# Nanobody design review: a Fusobacterium DUF2577 domain-containing protein

The target is a DUF2577 domain-containing protein from Fusobacterium.

Target sequence: MKLKQLLMDEGKNIVSMIIESKEMTYSSSNISKIDLIPVGVGNYTLVLNEVVFDFTDEEVEKDGNLKNGVYYFDLGKAKIEVVLR

Starting nanobody, numbered sequentially along the chain: QVQLVESGGGSVQAGGSLRLSCAASGQTSSILVMGWFRQAPGKEREGVAALRIYLGSTYYADSVKGRFTVSLDNAKNTVYLQMNSLKPEDTALYYCAADSEAAPKVLPPSSYDYWGQGTQVTVSA

Predicted complex (target, then binder):
Amino acid sequence: MKLKQLLMDEGKNIVSMIIESKEMTYSSSNISKIDLIPVGVGNYTLVLNEVVFDFTDEEVEKDGNLKNGVYYFDLGKAKIEVVLR
Amino acid sequence: QVQLVESGGGSVQAGGSLRLSCAASGQTSSILVMGWFRQAPGKEREGVAALRIYLGSTYYADSVKGRFTVSLDNAKNTVYLQMNSLKPEDTALYYCAADSEAAPKVLPPSSYDYWGQGTQVTVSA
């Protein structure tokens, strides 16, 4: 499943999420808001609770791995883990 | 629900190596992170190394970077701690820990719900 599809279609089923890069790690087990918003050509903004993250089309079109209800993605500069209920 | 069993502890001279193992059993599919901790007499328990199961990210205390390596055997639900260039100050009771929540920090002991019984490592001068 592509990252874009997971965030748009399964957002309400997300139990926890980690976004990890060289600069920072954000995680939450209390997802109150998750929206993936297109912002012009080739870019997306992810709103995750009170924090925003910018992604390119290439990044959100990446396929993830699934094991034991856990999706995980390597976007190059960042890794994302998504746990579904 | 999750049981952790450490092994591989023992005595070694300074400069030597040991490899610790932590086998996880029970509801292991819920585990997102596993870590190694240590506690010397009179000291607080401290994080040594940790690994995020799915992301593969590894974390080390500054005091062990370059000397210790954490790794995972997915097929056996077993995490290892390879300890090289051991020093007398590495002497401690070593614990394996695991958690099923997505914590942003993985070296604090408070990030972990499941703990093993500990295995003793003694490094003589």

All structures and outcomes here are computed predictions, and none has been tested in the laboratory.

## Mutant 1

Changing binder Ala102 to Asn and Pro104 to Thr is predicted to boost binding over the starting design. Both sit in CDR3. Asn102 keeps alanine's packing against target Ile18 and its backbone hydrogen bond to target Ser27, while its longer, polar side chain adds a hydrogen bond to target Glu81. Thr104 rests on target Thr25, whereas the proline lies against target Ser27.

Elsewhere, binder Leu32 gains contact with target Glu81, and binder Leu55 with target Ile18. The added hydrogen bond plausibly helps, though the two edits cannot be judged separately. This mutant becomes the current lead.

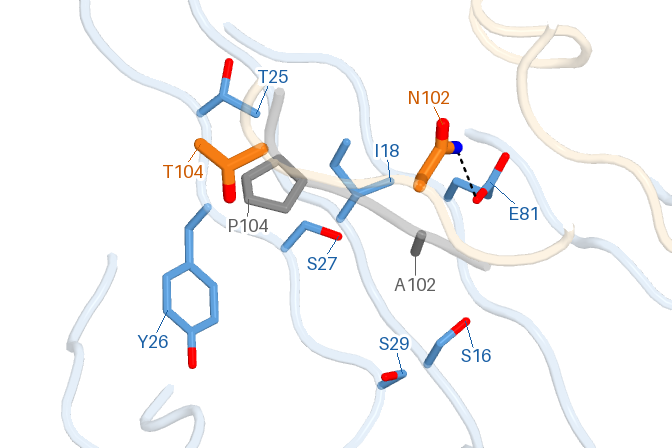
Ala102 to Asn and Pro104 to Thr near target Ile18, Thr25, Ser27 and Glu81, with old side chains gray, new ones orange and target residues blue. The close-ups each come from a single predicted structure, whose polar contacts are dashed; the discussion ignores those that don't recur across predictions.

## Mutant 2

Binder Ser29 to Val in CDR1 and Ala103 to Phe in CDR3 are predicted to diminish binding sharply against the current lead. Valine meets target Asn68 as serine does, and phenylalanine, like alanine, only grazes target Ser27. Binder Leu32 loses its contact with target Glu81, but that hardly explains so large a drop.

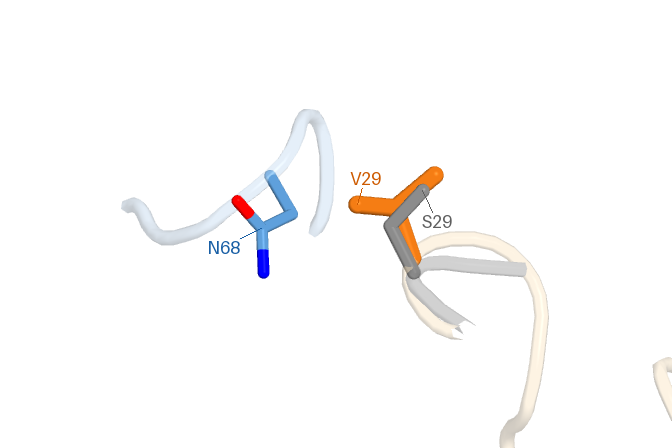
Ser29 to Val beside target Asn68.

## Mutant 3

In the binder's CDR2, Leu55 to Ile and Ser57 to Asp are predicted to diminish binding greatly. In the current lead, Leu55 lies against target Ile18, Lys79 and Glu81, with a backbone hydrogen bond to that lysine, and Ser57 hydrogen-bonds to target Glu20. The mutant cannot be placed reliably on the target. Aspartate may repel the glutamate, and isoleucine's branch near the backbone may fit poorly.

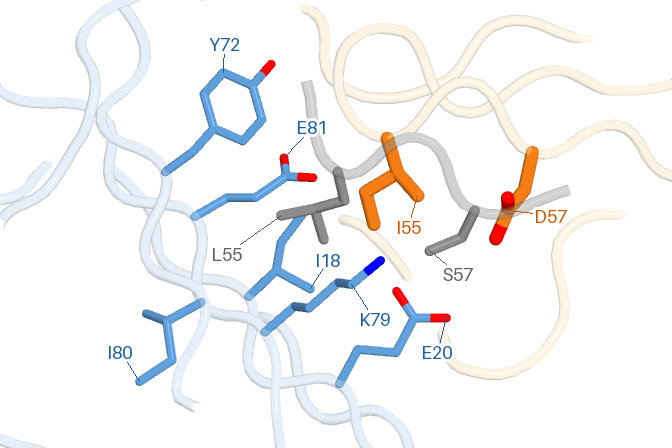
Leu55 to Ile and Ser57 to Asp near target Ile18, Glu20, Lys79 and Glu81.

## Mutant 4

Together, binder Glu101 to Val, Pro109 to Val and Asp113 to Asn, all in CDR3, are predicted to boost binding. Glu101 packs against the target's Ser29, which valine only brushes. Binder positions 109 and 113 have no lasting target contact before or after.

The contacts do not explain the gain. One possibility is that shedding two negative charges suits a surface bearing target Glu20 and Glu81. All three edits join the current lead.

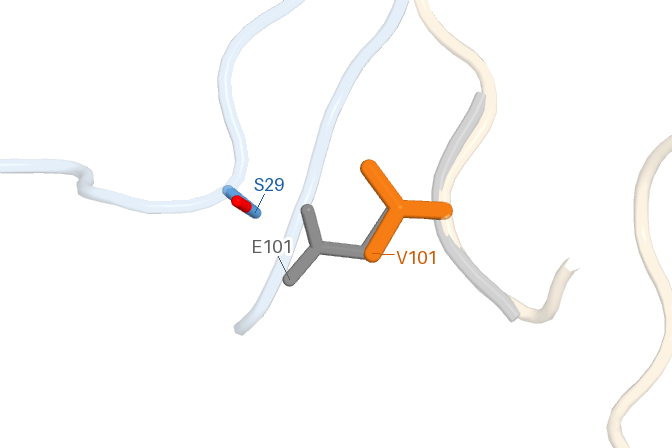
Glu101 to Val beside target Ser29.

## Mutant 5

With binder Ser29 to Lys and Leu55 to Tyr, binding is predicted to diminish steeply. In the current lead, binder Ser29 touches target Asn68, and Leu55 nestles against target Ile18 and the strand from Lys79 to Glu81. No dependable bound arrangement emerges for the mutant. Tyrosine may be too bulky for the leucine's site, although the new lysine could also contribute.

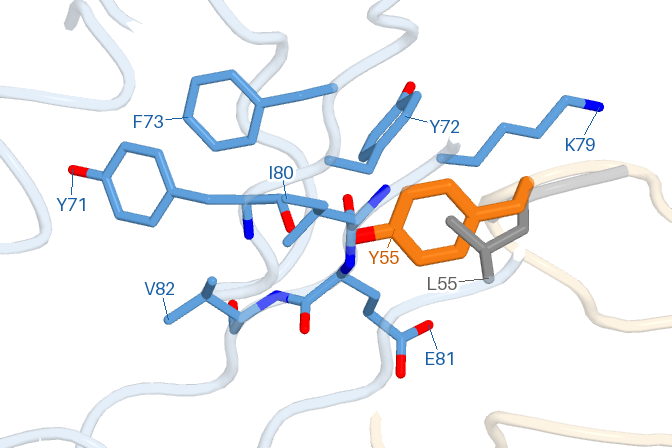
Leu55 to Tyr, overlaid on the current lead's pose, near target Tyr72, Lys79 and Glu81.

## Mutant 6

Editing binder Leu32 to Ile in CDR1 and Arg52 to His in CDR2 is predicted to diminish binding severely. Leu32 covers target Glu81 and Val83, while Arg52 lies against target Ile18 and forms a salt bridge with target Glu20. The mutant's contacts are uncertain, but histidine, shorter and mostly neutral, is unlikely to preserve that bridge.

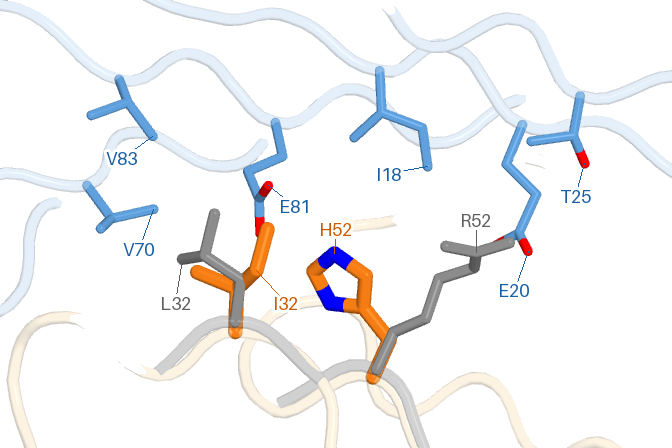
Leu32 to Ile and Arg52 to His, overlaid on the current lead's pose, near target Ile18, Glu20, Glu81 and Val83.

## Mutant 7

Binder Ser29 to Thr, Arg52 to Val and Tyr54 to Asp are predicted to diminish binding by a wide margin. Tyr54, in CDR2, packs against target Lys67, Val70 and Tyr72 and hydrogen-bonds to target Asn68, which binder Ser29 also touches. The mutant has no trustworthy placement. Aspartate lacks the ring's broad packing surface and valine cannot form arginine's salt bridge to target Glu20, so two anchors are probably lost at once.

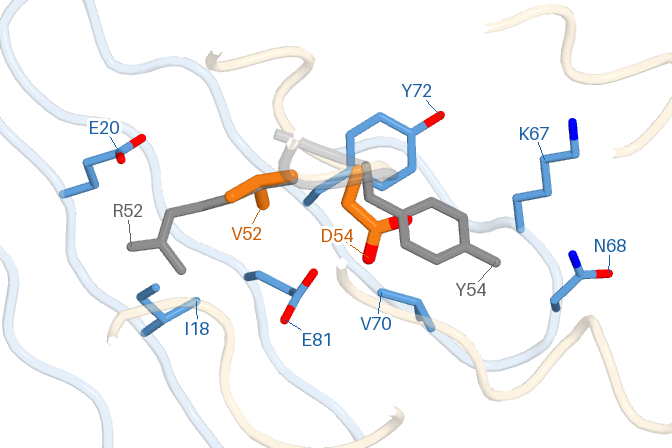
Tyr54 to Asp and Arg52 to Val, overlaid on the current lead's pose, near target Ile18, Glu20, Val70 and Tyr72.

## Mutant 8

Pairing binder Ser57 to Asp with Ala103 to Thr is predicted to diminish binding heavily. Ser57 hydrogen-bonds to target Glu20, whereas Ala103 only skims target Ile18 and Ser27. How the mutant would sit is unresolved. It shares Asp57 with mutant 3, which points toward repulsion from the glutamate without isolating it.

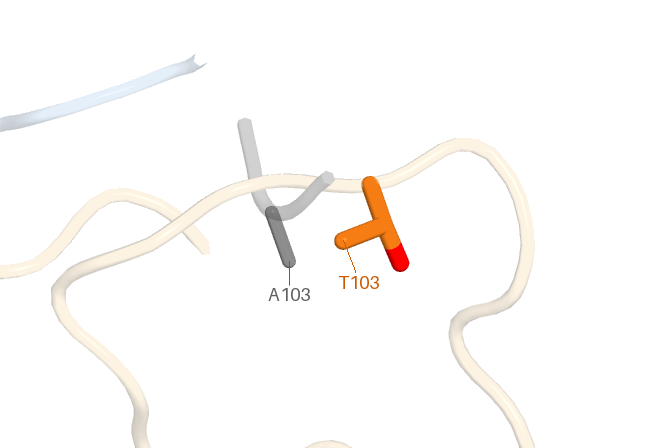
Ala103 to Thr, with no target residue close enough to draw.

## Mutant 9

Binder Leu32 to Pro and Val101 to Phe are predicted to diminish binding drastically. Leu32 rests on target Glu81 and Val83, and Val101 just reaches target Ser29. Neither replacement can be located with confidence. Proline could distort CDR1 while shortening its reach, and phenylalanine could crowd the edge of the interface.

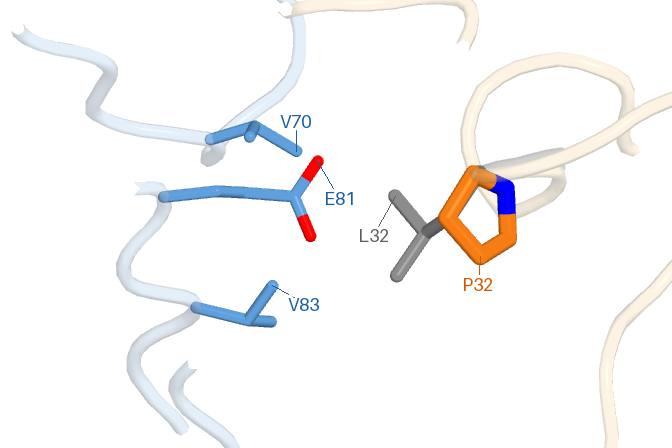
Leu32 to Pro, overlaid on the current lead's pose, near target Val70, Glu81 and Val83.

## Mutant 10

When the binder takes Leu55 to Phe and Asn102 to Val, binding is predicted to diminish greatly. Both original residues contact target Ile18 and Glu81, and the mutant yields no reliable complex. Valine's side chain cannot reproduce asparagine's hydrogen bond to the glutamate, and a rigid ring may not fit where leucine meets the target strand.

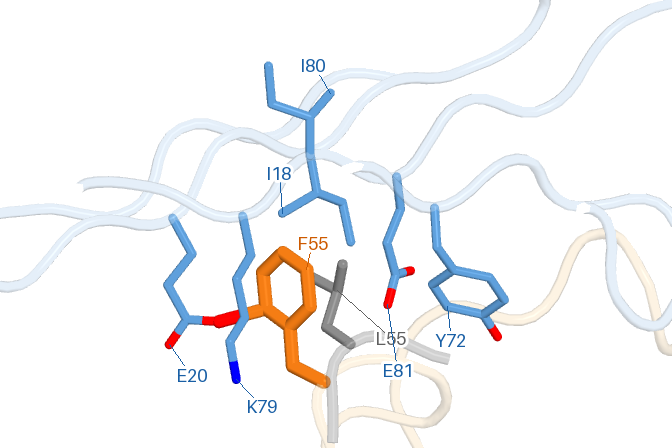
Leu55 to Phe near target Ile18, Lys79, Ile80 and Glu81.

## Mutant 11

The combination of binder Leu32 to Ser and Asn102 to Thr is predicted to diminish binding sharply. Ser32 trades leucine's packing on target Glu81 and Val83 for a hydrogen bond to that glutamate. Thr102 touches target Ile18 and Ser27 and hydrogen-bonds to target Ser16, but loses asparagine's bonds to target Ser27 and Glu81.

Binder Tyr54 also gains contact with target Glu81, and binder Thr104 gains hydrogen bonding to target Ser27. These additions apparently fail to replace what is lost, perhaps because exposed hydrogen bonds must compete with water.

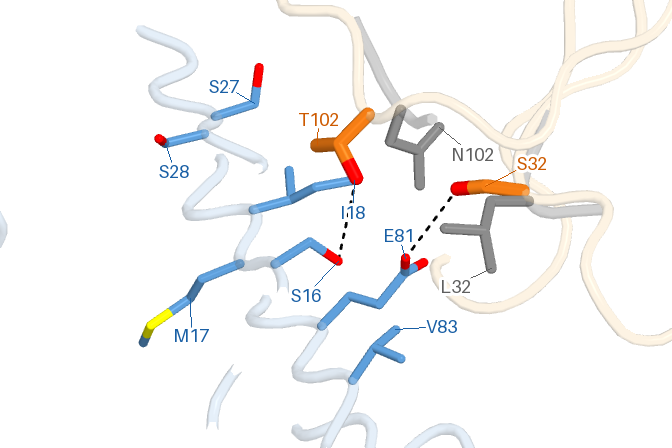
Asn102 to Thr and Leu32 to Ser near target Ser16, Ile18, Ser27 and Glu81.

## Mutant 12

Three edits in the binder's CDR2, Tyr54 to Asp, Leu55 to His and Tyr59 to Asp, are predicted to diminish binding severely. The mutant's position on the target is uncertain. Polar replacements at 54 and 55 probably sacrifice packing around target Val70, Tyr72 and Ile18. Tyr59 hydrogen-bonds to target Glu20, so an aspartate there may also bring like charges together.

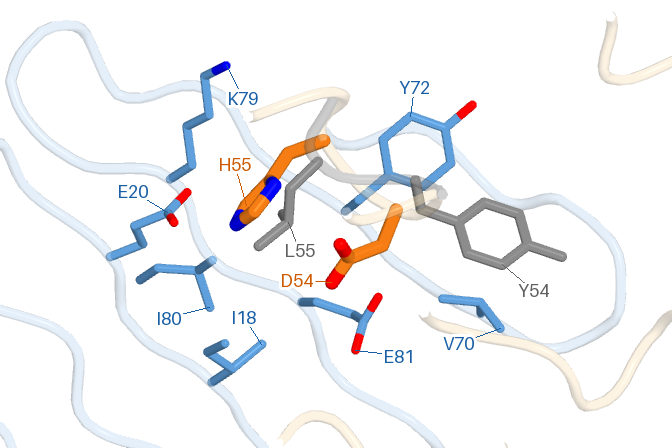
Leu55 to His and Tyr54 to Asp, overlaid on the current lead's pose, near target Ile18, Val70, Tyr72 and Lys79.

## Mutant 13

Binder Tyr54 to His and Ser57 to Glu are predicted to diminish binding steeply, and no credible docked structure results. Histidine's smaller, more polar ring may cover target Lys67, Val70 and Tyr72 less well than tyrosine does. Glutamate, like aspartate earlier, puts an acid where serine hydrogen-bonds to target Glu20.

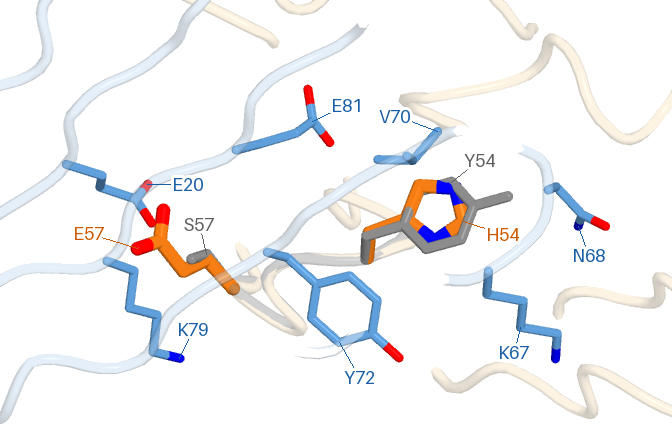
Tyr54 to His and Ser57 to Glu, overlaid on the current lead's pose, near target Glu20, Asn68, Val70 and Tyr72.

## Mutant 14

Changing binder Leu32 to Gly and Pro108 to Asp is predicted to diminish binding greatly. Glycine removes the side chain that meets target Glu81 and Val83, while Pro108, in CDR3, has no persistent target contact to lose. The mutant's interface is undefined. Lost packing is the simpler explanation, but added charge or looser loops could also matter.

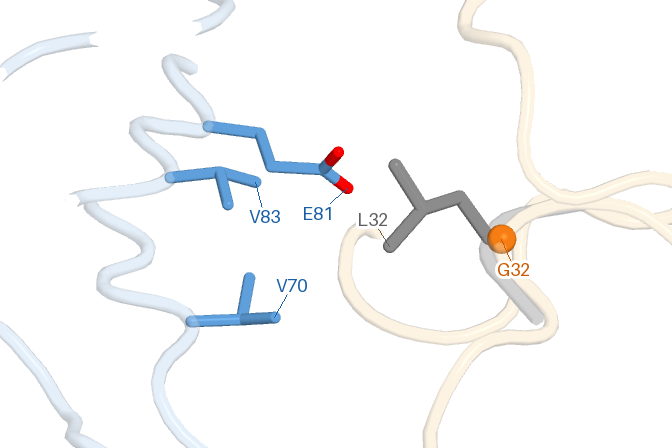
Leu32 to Gly near target Val70, Glu81 and Val83.

## Mutant 15

With binder Leu32 to Met and Ala103 to Val, binding is predicted to diminish heavily. Methionine keeps contact with target Glu81 but exchanges target Val83 for Val70. Alanine brushes target Ile18 and Ser27, and valine only the latter. These modest shifts leave the size of the loss unexplained.

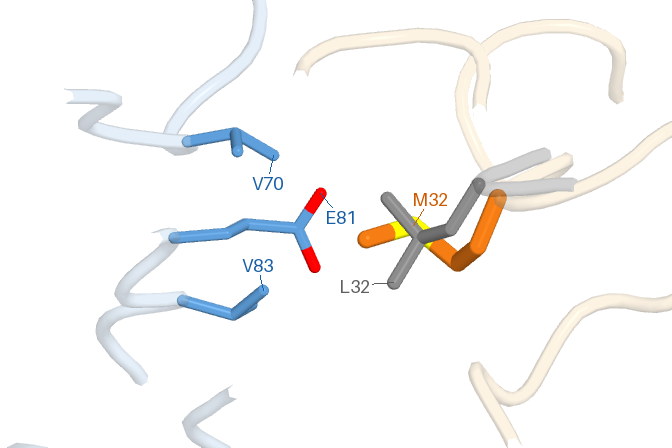
Leu32 to Met near target Val70, Glu81 and Val83.

## Mutant 16

Binder Tyr59 to Lys and Ala103 to Pro are predicted to boost binding. Lysine gives up tyrosine's hydrogen bond to target Glu20 and finds no stable partner on the target, so that bond appears dispensable. Proline grazes target Ile18 and Ser27 just as alanine does.

Direct contacts do not account for the gain. Lysine may offer longer-range attraction to the glutamate, and proline may stiffen CDR3 in a useful shape. Both edits are carried into the current lead.

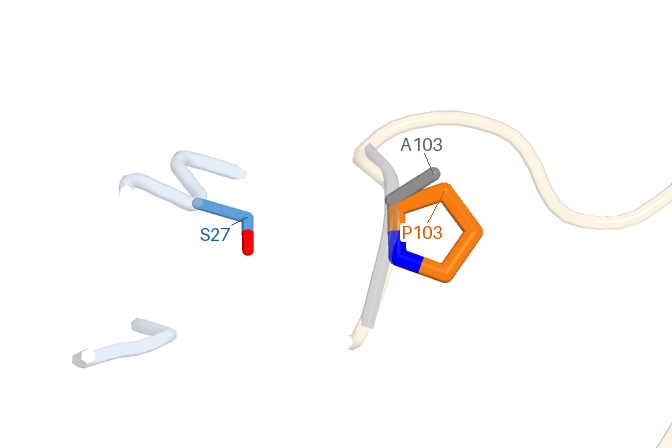
Ala103 to Pro beside target Ser27.

## Mutant 17

Binder Lys105 to His and Val106 to Pro are predicted to leave binding essentially unchanged. Neither CDR3 position engages the target consistently before or after, which may be why the pair is tolerated. The current lead keeps Lys105 and Val106.

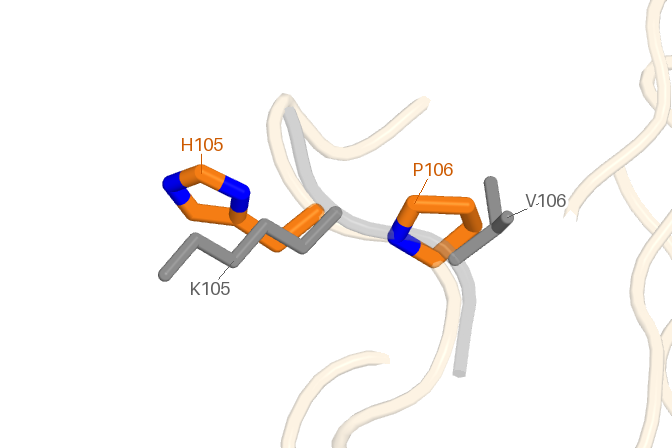
Lys105 to His and Val106 to Pro, with no target residue close enough to draw.

## Mutant 18

Together, binder Arg52 to Lys, Leu55 to Met and Val101 to Ile are predicted to diminish binding drastically. In the current lead, Arg52 spans target Ile18 and Glu20, Leu55 fits against the target's Lys79 strand, and Val101 now packs against target Ser29. The mutant cannot be positioned reliably. Each edit preserves charge or hydrophobic character, which suggests that exact shape matters at one or more of these sites.

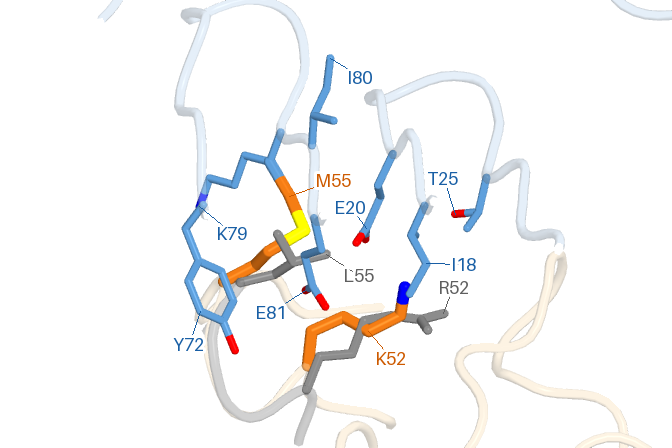
Leu55 to Met and Arg52 to Lys near target Ile18, Glu20, Lys79 and Glu81.

## Mutant 19

Editing binder Leu32 to Lys, Ser57 to Asp and Thr104 to Ala is predicted to diminish binding severely. The original residues contact target Glu81, Glu20 and Thr25, respectively, and the new contacts cannot be assigned. Lysine might in principle pair with target Glu81, but any such benefit seems outweighed by lost packing or by the acid at binder position 57.

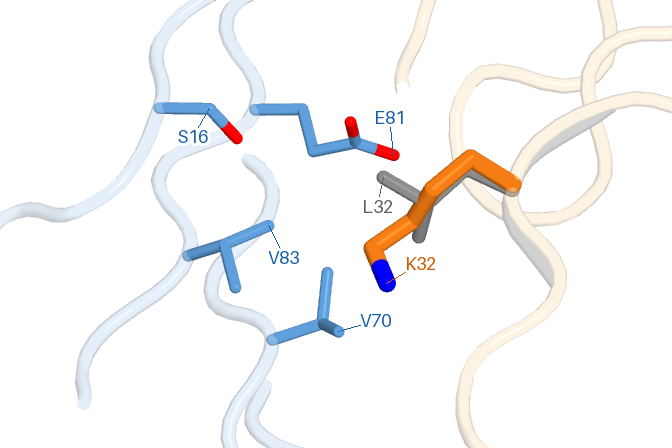
Leu32 to Lys, overlaid on the current lead's pose, near target Ser16, Val70, Glu81 and Val83.

## The best design

Mutant 16 is the best design overall. It carries Ala102 to Asn and Pro104 to Thr from mutant 1; Glu101 to Val, Pro109 to Val and Asp113 to Asn from mutant 4; and its own Tyr59 to Lys and Ala103 to Pro. Together these edits are predicted to boost binding greatly over the start, and the interface is modelled with confidence.

Final sequence: QVQLVESGGGSVQAGGSLRLSCAASGQTSSILVMGWFRQAPGKEREGVAALRIYLGSTKYADSVKGRFTVSLDNAKNTVYLQMNSLKPEDTALYYCAADSVNPTKVLPVSSYNYWGQGTQVTVSA

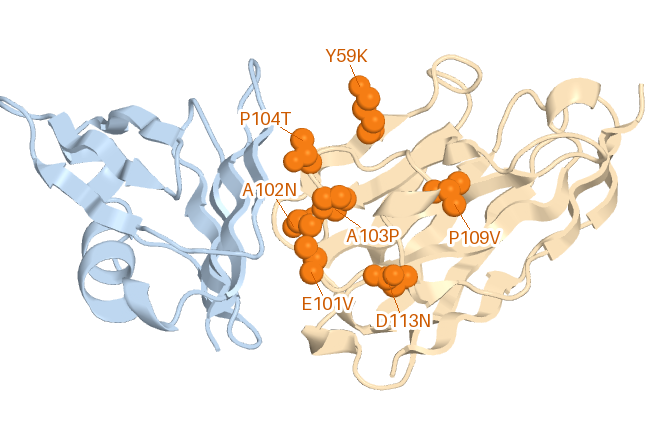
The whole final complex, with the target pale blue, the binder pale orange and side chains that differ from the start as orange spheres.

## What this target wants from a binder

The predictions favor keeping the binder's CDR2 core. Arg52 supplies a long, positive side chain that covers target Ile18 and pairs with target Glu20. Tyr54 lays a broad ring against target Lys67, Val70 and Tyr72 and hydrogen-bonds to target Asn68. Leu55 provides an aliphatic fit against target Ile18 and the Lys79 to Glu81 strand, and Ser57 offers target Glu20 a small, neutral hydrogen-bonding partner.

In CDR1, they favor leucine at 32 against target Glu81 and serine at 29 beside target Asn68. In CDR3, they favor Asn102, which links target Ile18, Ser27 and Glu81, alongside Val101, Pro103 and a Thr104 that rests on target Thr25. A less negative binder also appears to suit this site, and peripheral positions such as 59, 105, 106, 109 and 113 seem to offer the most freedom.

Every mutant combines edits, so these preferences for individual residues are inferences. Within that limit, the predictions argue against acids facing target Glu20, especially at binder position 57, against rings at 55, and against trading established packing for extra hydrogen bonds. They also discourage even conservative replacements of binder Leu32, Arg52 and Leu55.